Student: How does a binder cover exposed tryptophans while also accommodating the charged side chains and bare backbone around them? That is the problem at this site on a Bacteroidota acylphosphatase, faced here by an 88-residue minibinder.

The target sequence is: MGLKVHYRIHVTGMVQGVGFRWSIAIEAWKRGITGYVKNISDGSVVIEAEGAREPLEEFAAWCRHGPGTWLVDNARVTEGPLAGYREFRIER

The starting binder is: SINFLRKLIRKLRRKGKRVFTPEELKEYIRETKRTLKKIRKRKKKLRKEYKETGDEDVKEMIRKLDAQEKVAENMVEILKDMLEVLRE

This is the structural model for those sequences.
Amino acid sequence: MGLKVHYRIHVTGMVQGVGFRWSIAIEAWKRGITGYVKNISDGSVVIEAEGAREPLEEFAAWCRHGPGTWLVDNARVTEGPLAGYREFRIER
Amino acid sequence: SINFLRKLIRKLRRKGKRVFTPEELKEYIRETKRTLKKIRKRKKKLRKEYKETGDEDVKEMIRKLDAQEKVAENMVEILKDMLEVLRE
């Protein structure tokens, strides 16, 4: 069990209201990642994700494409401080 | 597939993780269906516009909405499968 890191992933594109948050959550659950995904008022989606670096890198790479190539325009990843999430949640 | 979802749900429950309730799944299904209606309505308007104008930017938006629709349709089926598994 390696050190945990925290990534903030900011996803732009046609990503709200199409089950994208659920796709993200299922992928996070599959990979053992904790955190949350939330719609932002500007039409983007933000993911706060914690886990071991390698699974988290793989998860972030998946987010660049999402469930379909035409939905995601960009996925920006920044590292931040640990928050200690216990599960992955879908936020309003 | 439903077998994959059963395996995932059992894994999450064994780890004591809280995922969602049947009521939450039903609400997300309704929300996704509402979005599908909006996508289909917008596509219909854009298809008329493309037929009249030949505007390639309109064609590109139709392609994006096609992808969005497919994701939403698949998500409805996934959520229905998960709801079915929770009731087993």

Tutor: Every structure and binding verdict here comes from computation, not measurement. Each round is compared with the parent sequence, meaning the best design so far.

Student: What do V71I and L79W do?

Tutor: Predicted affinity decreases. In the binder's third helix, Val71 rests against target Pro67 and Leu71, and Leu79 against target Trp22. Both replacements add bulk and may crowd the interface, but the variant has no reliable pose to confirm this.

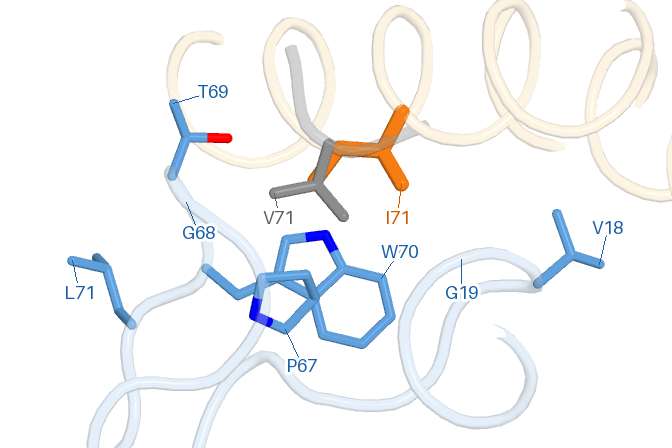
V71I is shown near target Pro67 and Leu71, with the old side chain gray, the new one orange and target residues blue. In every panel, a dashed line is a polar contact in that particular model; the discussion ignores those that don't recur across predictions.

Student: How about L8K with R63G?

Tutor: That pair is predicted to bind worse. Binder Leu8, in the first helix, lies against target Trp29 and Lys30, while Arg63, in the third, meets target Trp70. The new contacts are uncertain, but lysine could repel target Lys30, and glycine removes a side chain and may loosen the helix.

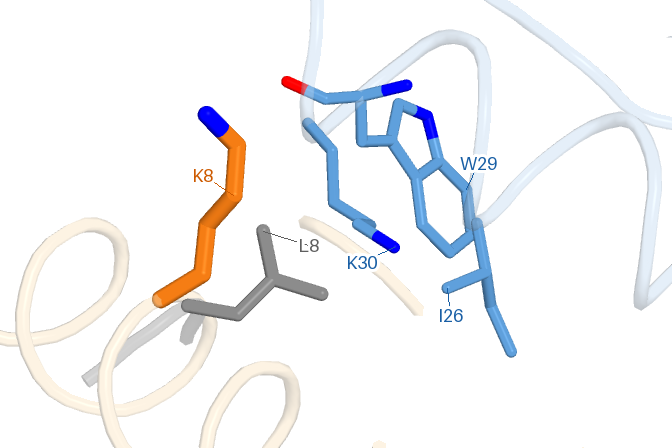
L8K is overlaid on the parent's pose, near target Trp29 and Lys30.

Student: And Y28F with E60F?

Tutor: Predicted binding is about the same, so neither is kept. On the binder's second helix, Phe28 retains tyrosine's contact with target Trp22 and adds Ile90. On the third, Phe60 leans on target Trp70, which glutamate only grazed. Binder Phe20 also reaches target Ile90, but binder Val19 loses target Trp29, so gains and losses may cancel.

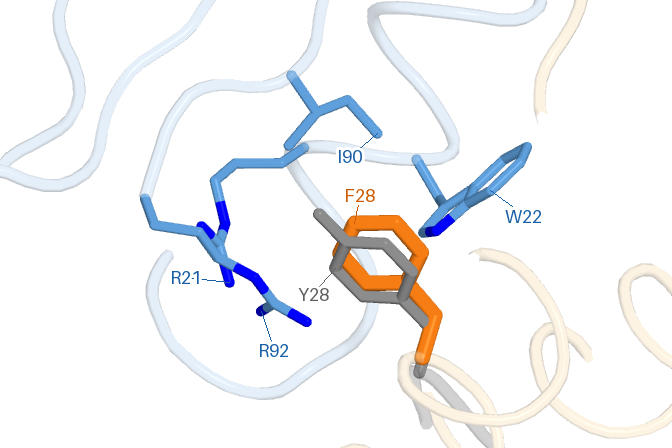
Y28F appears with target Trp22 and Ile90.

Student: What happens with R18E and L25K?

Tutor: The variant is inferior by the score. Binder Arg18, in a loop, hydrogen-bonds through its backbone to target Glu87, and second-helix Leu25 touches target Trp22. Placing an acid near an acid, or a charge in a nonpolar contact, could be costly, though the new arrangement is unresolved.

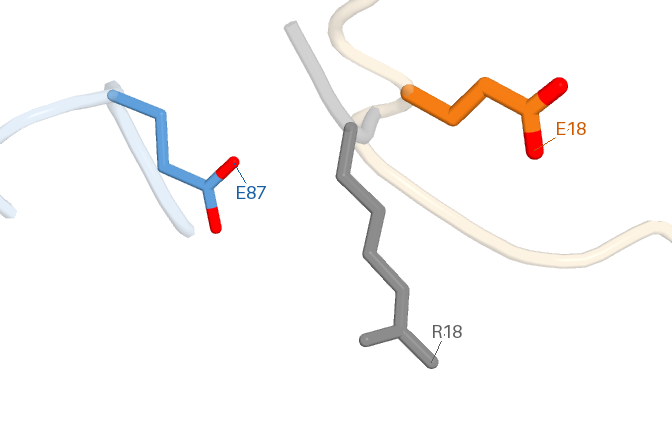
R18E is overlaid on the parent's pose, beside target Glu87.

Student: What about V19F and R63V?

Tutor: Predicted binding is weaker. The binder's loop residue Val19 sits against target Trp29, and its Arg63 against target Trp70. Phenylalanine may be too large for the loop, or valine too short and too poor a helix former. No dependable pose settles which.

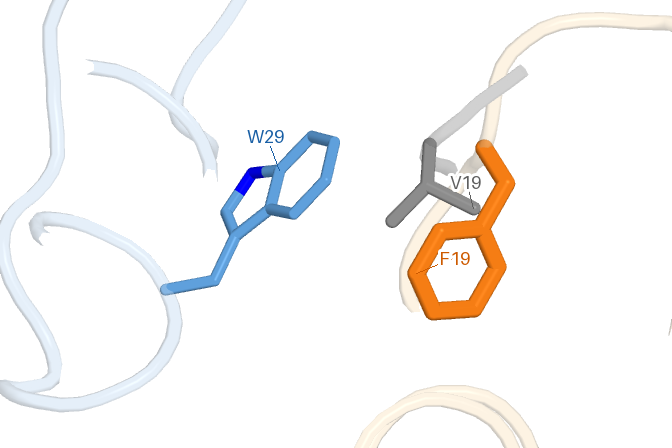
V19F is drawn beside target Trp29.

Student: How do T35I and E60M fare?

Tutor: They are predicted to bind worse. Binder Thr35, in the second helix, hydrogen-bonds to the backbone of target Gly17, whereas binder Glu60 hardly reaches target Trp70. Isoleucine lacks the hydroxyl for that bond, a plausible cause, although the variant cannot be placed with confidence.

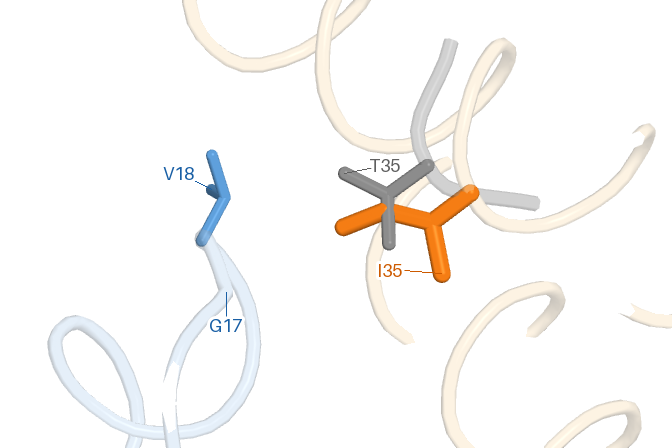
T35I appears with target Gly17 and Val18.

Student: And V71R with L79R?

Tutor: Predicted affinity decreases sharply, and no trustworthy pose emerges. These binder positions cover target Pro67, Leu71 and Trp22 in the parent. Burying two long, charged side chains on such nonpolar surfaces would probably cost them hydration with little in return.

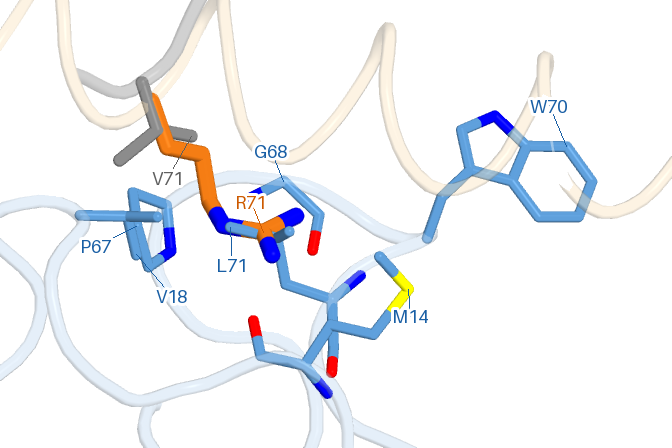
V71R is overlaid on the parent's pose, near target Val18, Pro67 and Leu71.

Student: What follows from L8R and I78L?

Tutor: This pair is inferior by the score, and its geometry is uncertain. Binder Ile78, in the third helix, only brushes target Ile26. Binder Leu8 again gives way to a positive charge beside target Trp29 and Lys30, which suggests a nonpolar preference, though neither round isolates it.

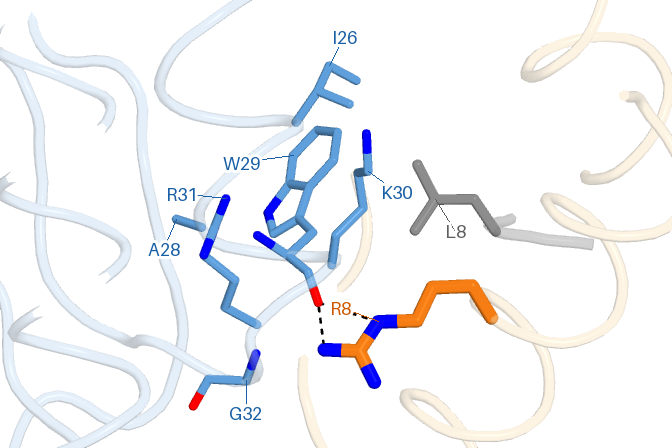
L8R is shown with target Ile26, Trp29 and Lys30.

Student: What does Q68L do alone?

Tutor: It weakens predicted binding. Binder Gln68, in the third helix, lies against target Val18 and Leu71. Leucine would seem to suit those neighbors, so the old contacts don't explain the result, and no reliable new ones are available.

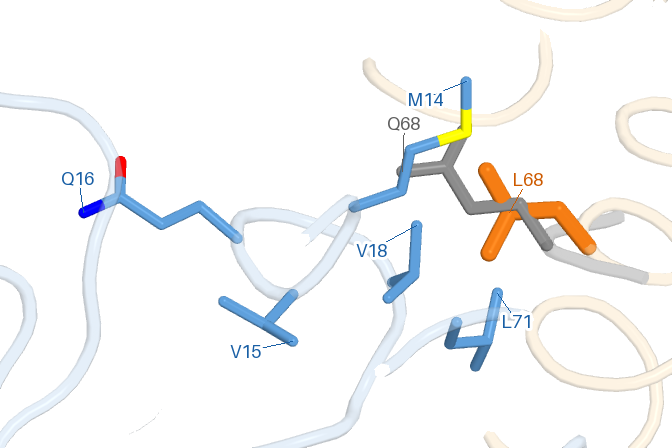
Q68L appears among target Met14, Val18 and Leu71.

Student: How about F4M and K64Q?

Tutor: Predicted affinity decreases. The binder's first-helix Phe4 meets target Lys30, and its third-helix Lys64 meets target Met14. Losing the ring, or lysine's long chain and charge, might matter, but the variant's placement is too doubtful to tell.

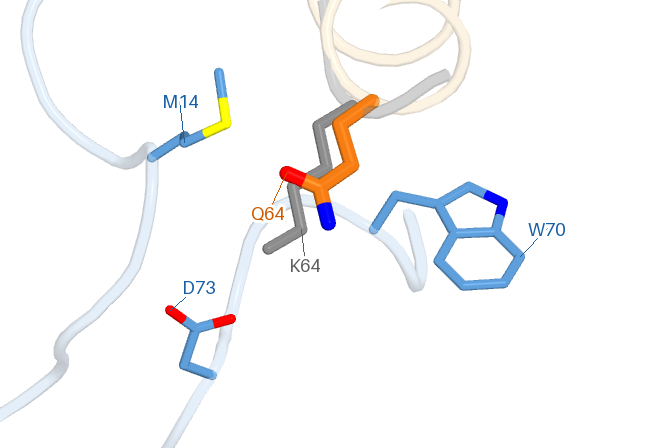
K64Q is overlaid on the parent's pose, near target Met14, Trp70 and Asp73.

Student: And Q68A with V71F?

Tutor: Predicted binding is far stronger, and this becomes the parent sequence. Binder Phe71 keeps valine's contacts with target Pro67 and Leu71 and extends to target Val18, Phe20 and Ser23. Binder Ala68 touches target Met14 in place of Val18 and Leu71. Elsewhere, binder Thr32 gains target Val18, and binder Lys64 loses target Met14. Alanine may free space for the ring to fill a largely nonpolar pocket, but neither substitution can be credited alone.

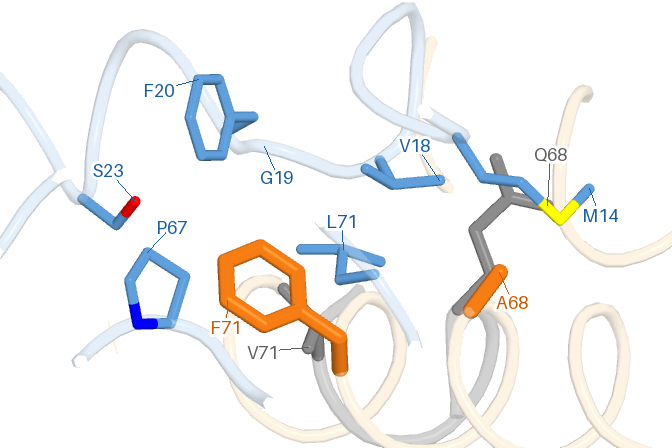
V71F and Q68A are shown with target Met14, Val18, Phe20, Ser23, Pro67 and Leu71.

Student: What about F20P?

Tutor: It is predicted to bind better and is carried forward. In the binder's loop, Pro20 touches target Trp22 and Trp29, just as phenylalanine does, so the contacts don't explain the gain. Proline may stiffen the loop while still offering the rings a nonpolar face.

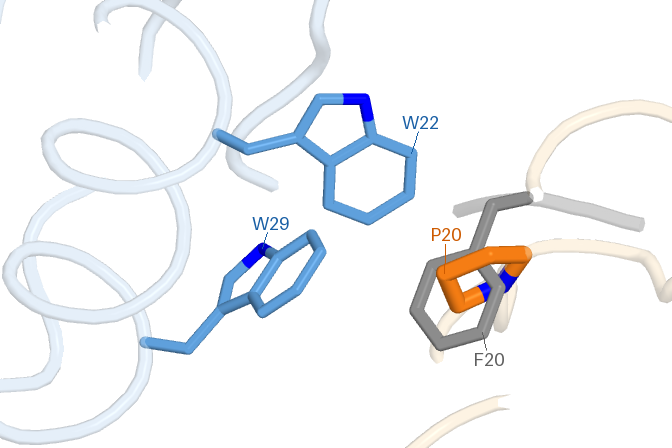
F20P is drawn with target Trp22 and Trp29.

Student: How does K17R fare?

Tutor: It is level by the score, so Lys17 stays. Either residue in this binder loop hydrogen-bonds to the backbone of target Arg86. Arginine also touches target Glu87, with no evident benefit.

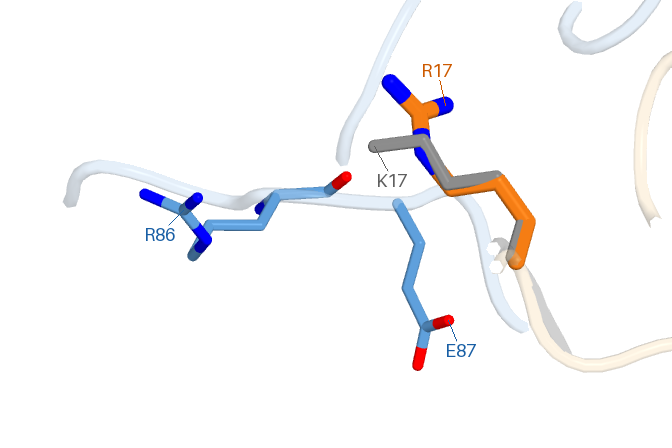
K17R appears beside target Arg86 and Glu87.

Student: What happens with L25P and Y28E?

Tutor: Predicted affinity increases, and both enter the parent sequence. Binder Pro25 preserves leucine's contact with target Trp22. Before the change, binder Tyr28 touches target Trp22 and Arg92 and hydrogen-bonds to the latter. Its replacement, Glu28, lies against target Gly19 and Trp22 and forms salt bridges with target Arg21 and Arg92. Charge pairing is a likely contributor, though proline, often tolerated near a helix's start, may also help.

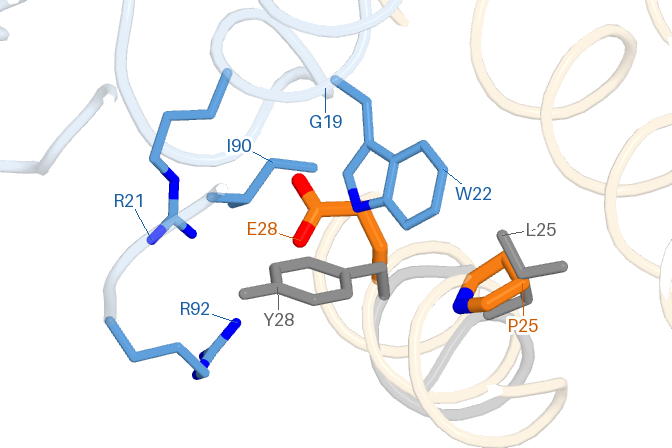
Y28E and L25P are shown with target Arg21, Trp22 and Arg92.

Student: And F4L with I39V?

Tutor: Predicted affinity is essentially unchanged, and the parent stands. Binder Phe4 contacts target Lys30, while second-helix Ile39 just skims target Val18. Neither smaller replacement holds a steady contact, suggesting that these positions contribute little in this parent.

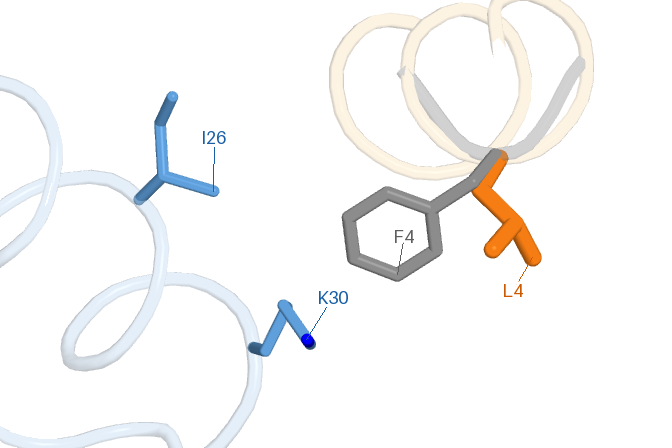
F4L is drawn near target Ile26 and Lys30.

Student: What do R18K and E31Q do?

Tutor: Predicted binding is about equal, so neither is adopted. Binder Lys18 keeps the backbone hydrogen bond to target Glu87 and also rests against it. On the binder's second helix, Gln31 gives up glutamate's salt bridges with target Arg21 and Arg92 and most of its contact with target Gly17. Perhaps binder Glu28 satisfies those arginines well enough.

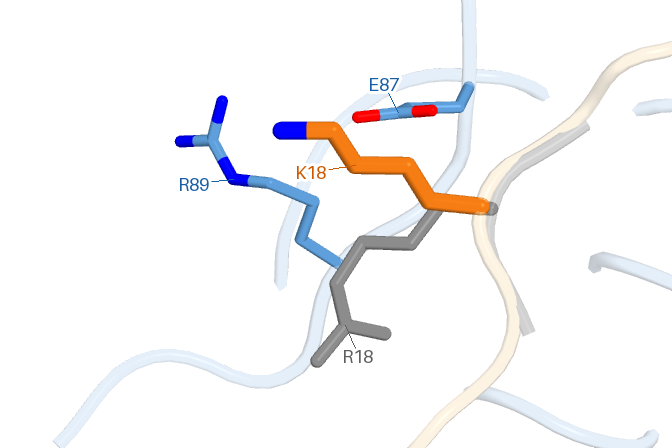
R18K appears with target Glu87 and Arg89.

Student: Which design ranks highest overall?

Tutor: The one carrying F20P, L25P, Y28E, Q68A and V71F. It is far superior to the start by the score, and its interface is predicted with confidence.

Its sequence is: SINFLRKLIRKLRRKGKRVPTPEEPKEEIRETKRTLKKIRKRKKKLRKEYKETGDEDVKEMIRKLDAAEKFAENMVEILKDMLEVLRE

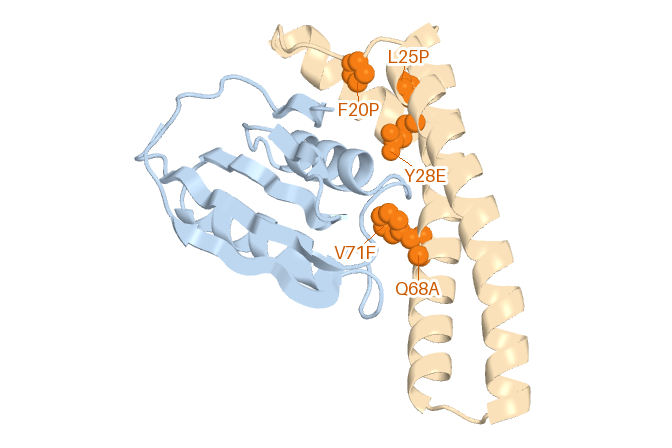
The final complex shows the target in pale blue and the binder in pale orange, with side chains that differ from the start as orange spheres.

Student: So what does this target want from a binder?

Tutor: The predictions favor an aromatic ring at binder position 71, paired with a small residue at 68, against the target's Val18, Phe20, Pro67 and Leu71. They favor nonpolar cover for target Trp22 and Trp29, supplied by binder Leu8, Pro20, Pro25 and Leu79. For polar contacts, they support an acid at binder position 28 facing target Arg21 and Arg92, and keeping binder Thr35 beside target Gly17.

They disfavor leucine at binder position 68, positive charge at 8, 25, 71 or 79, and glycine or valine at 63. Only the verdicts on Pro20 and Leu68 here rest on single substitutions, so the others are more tentative.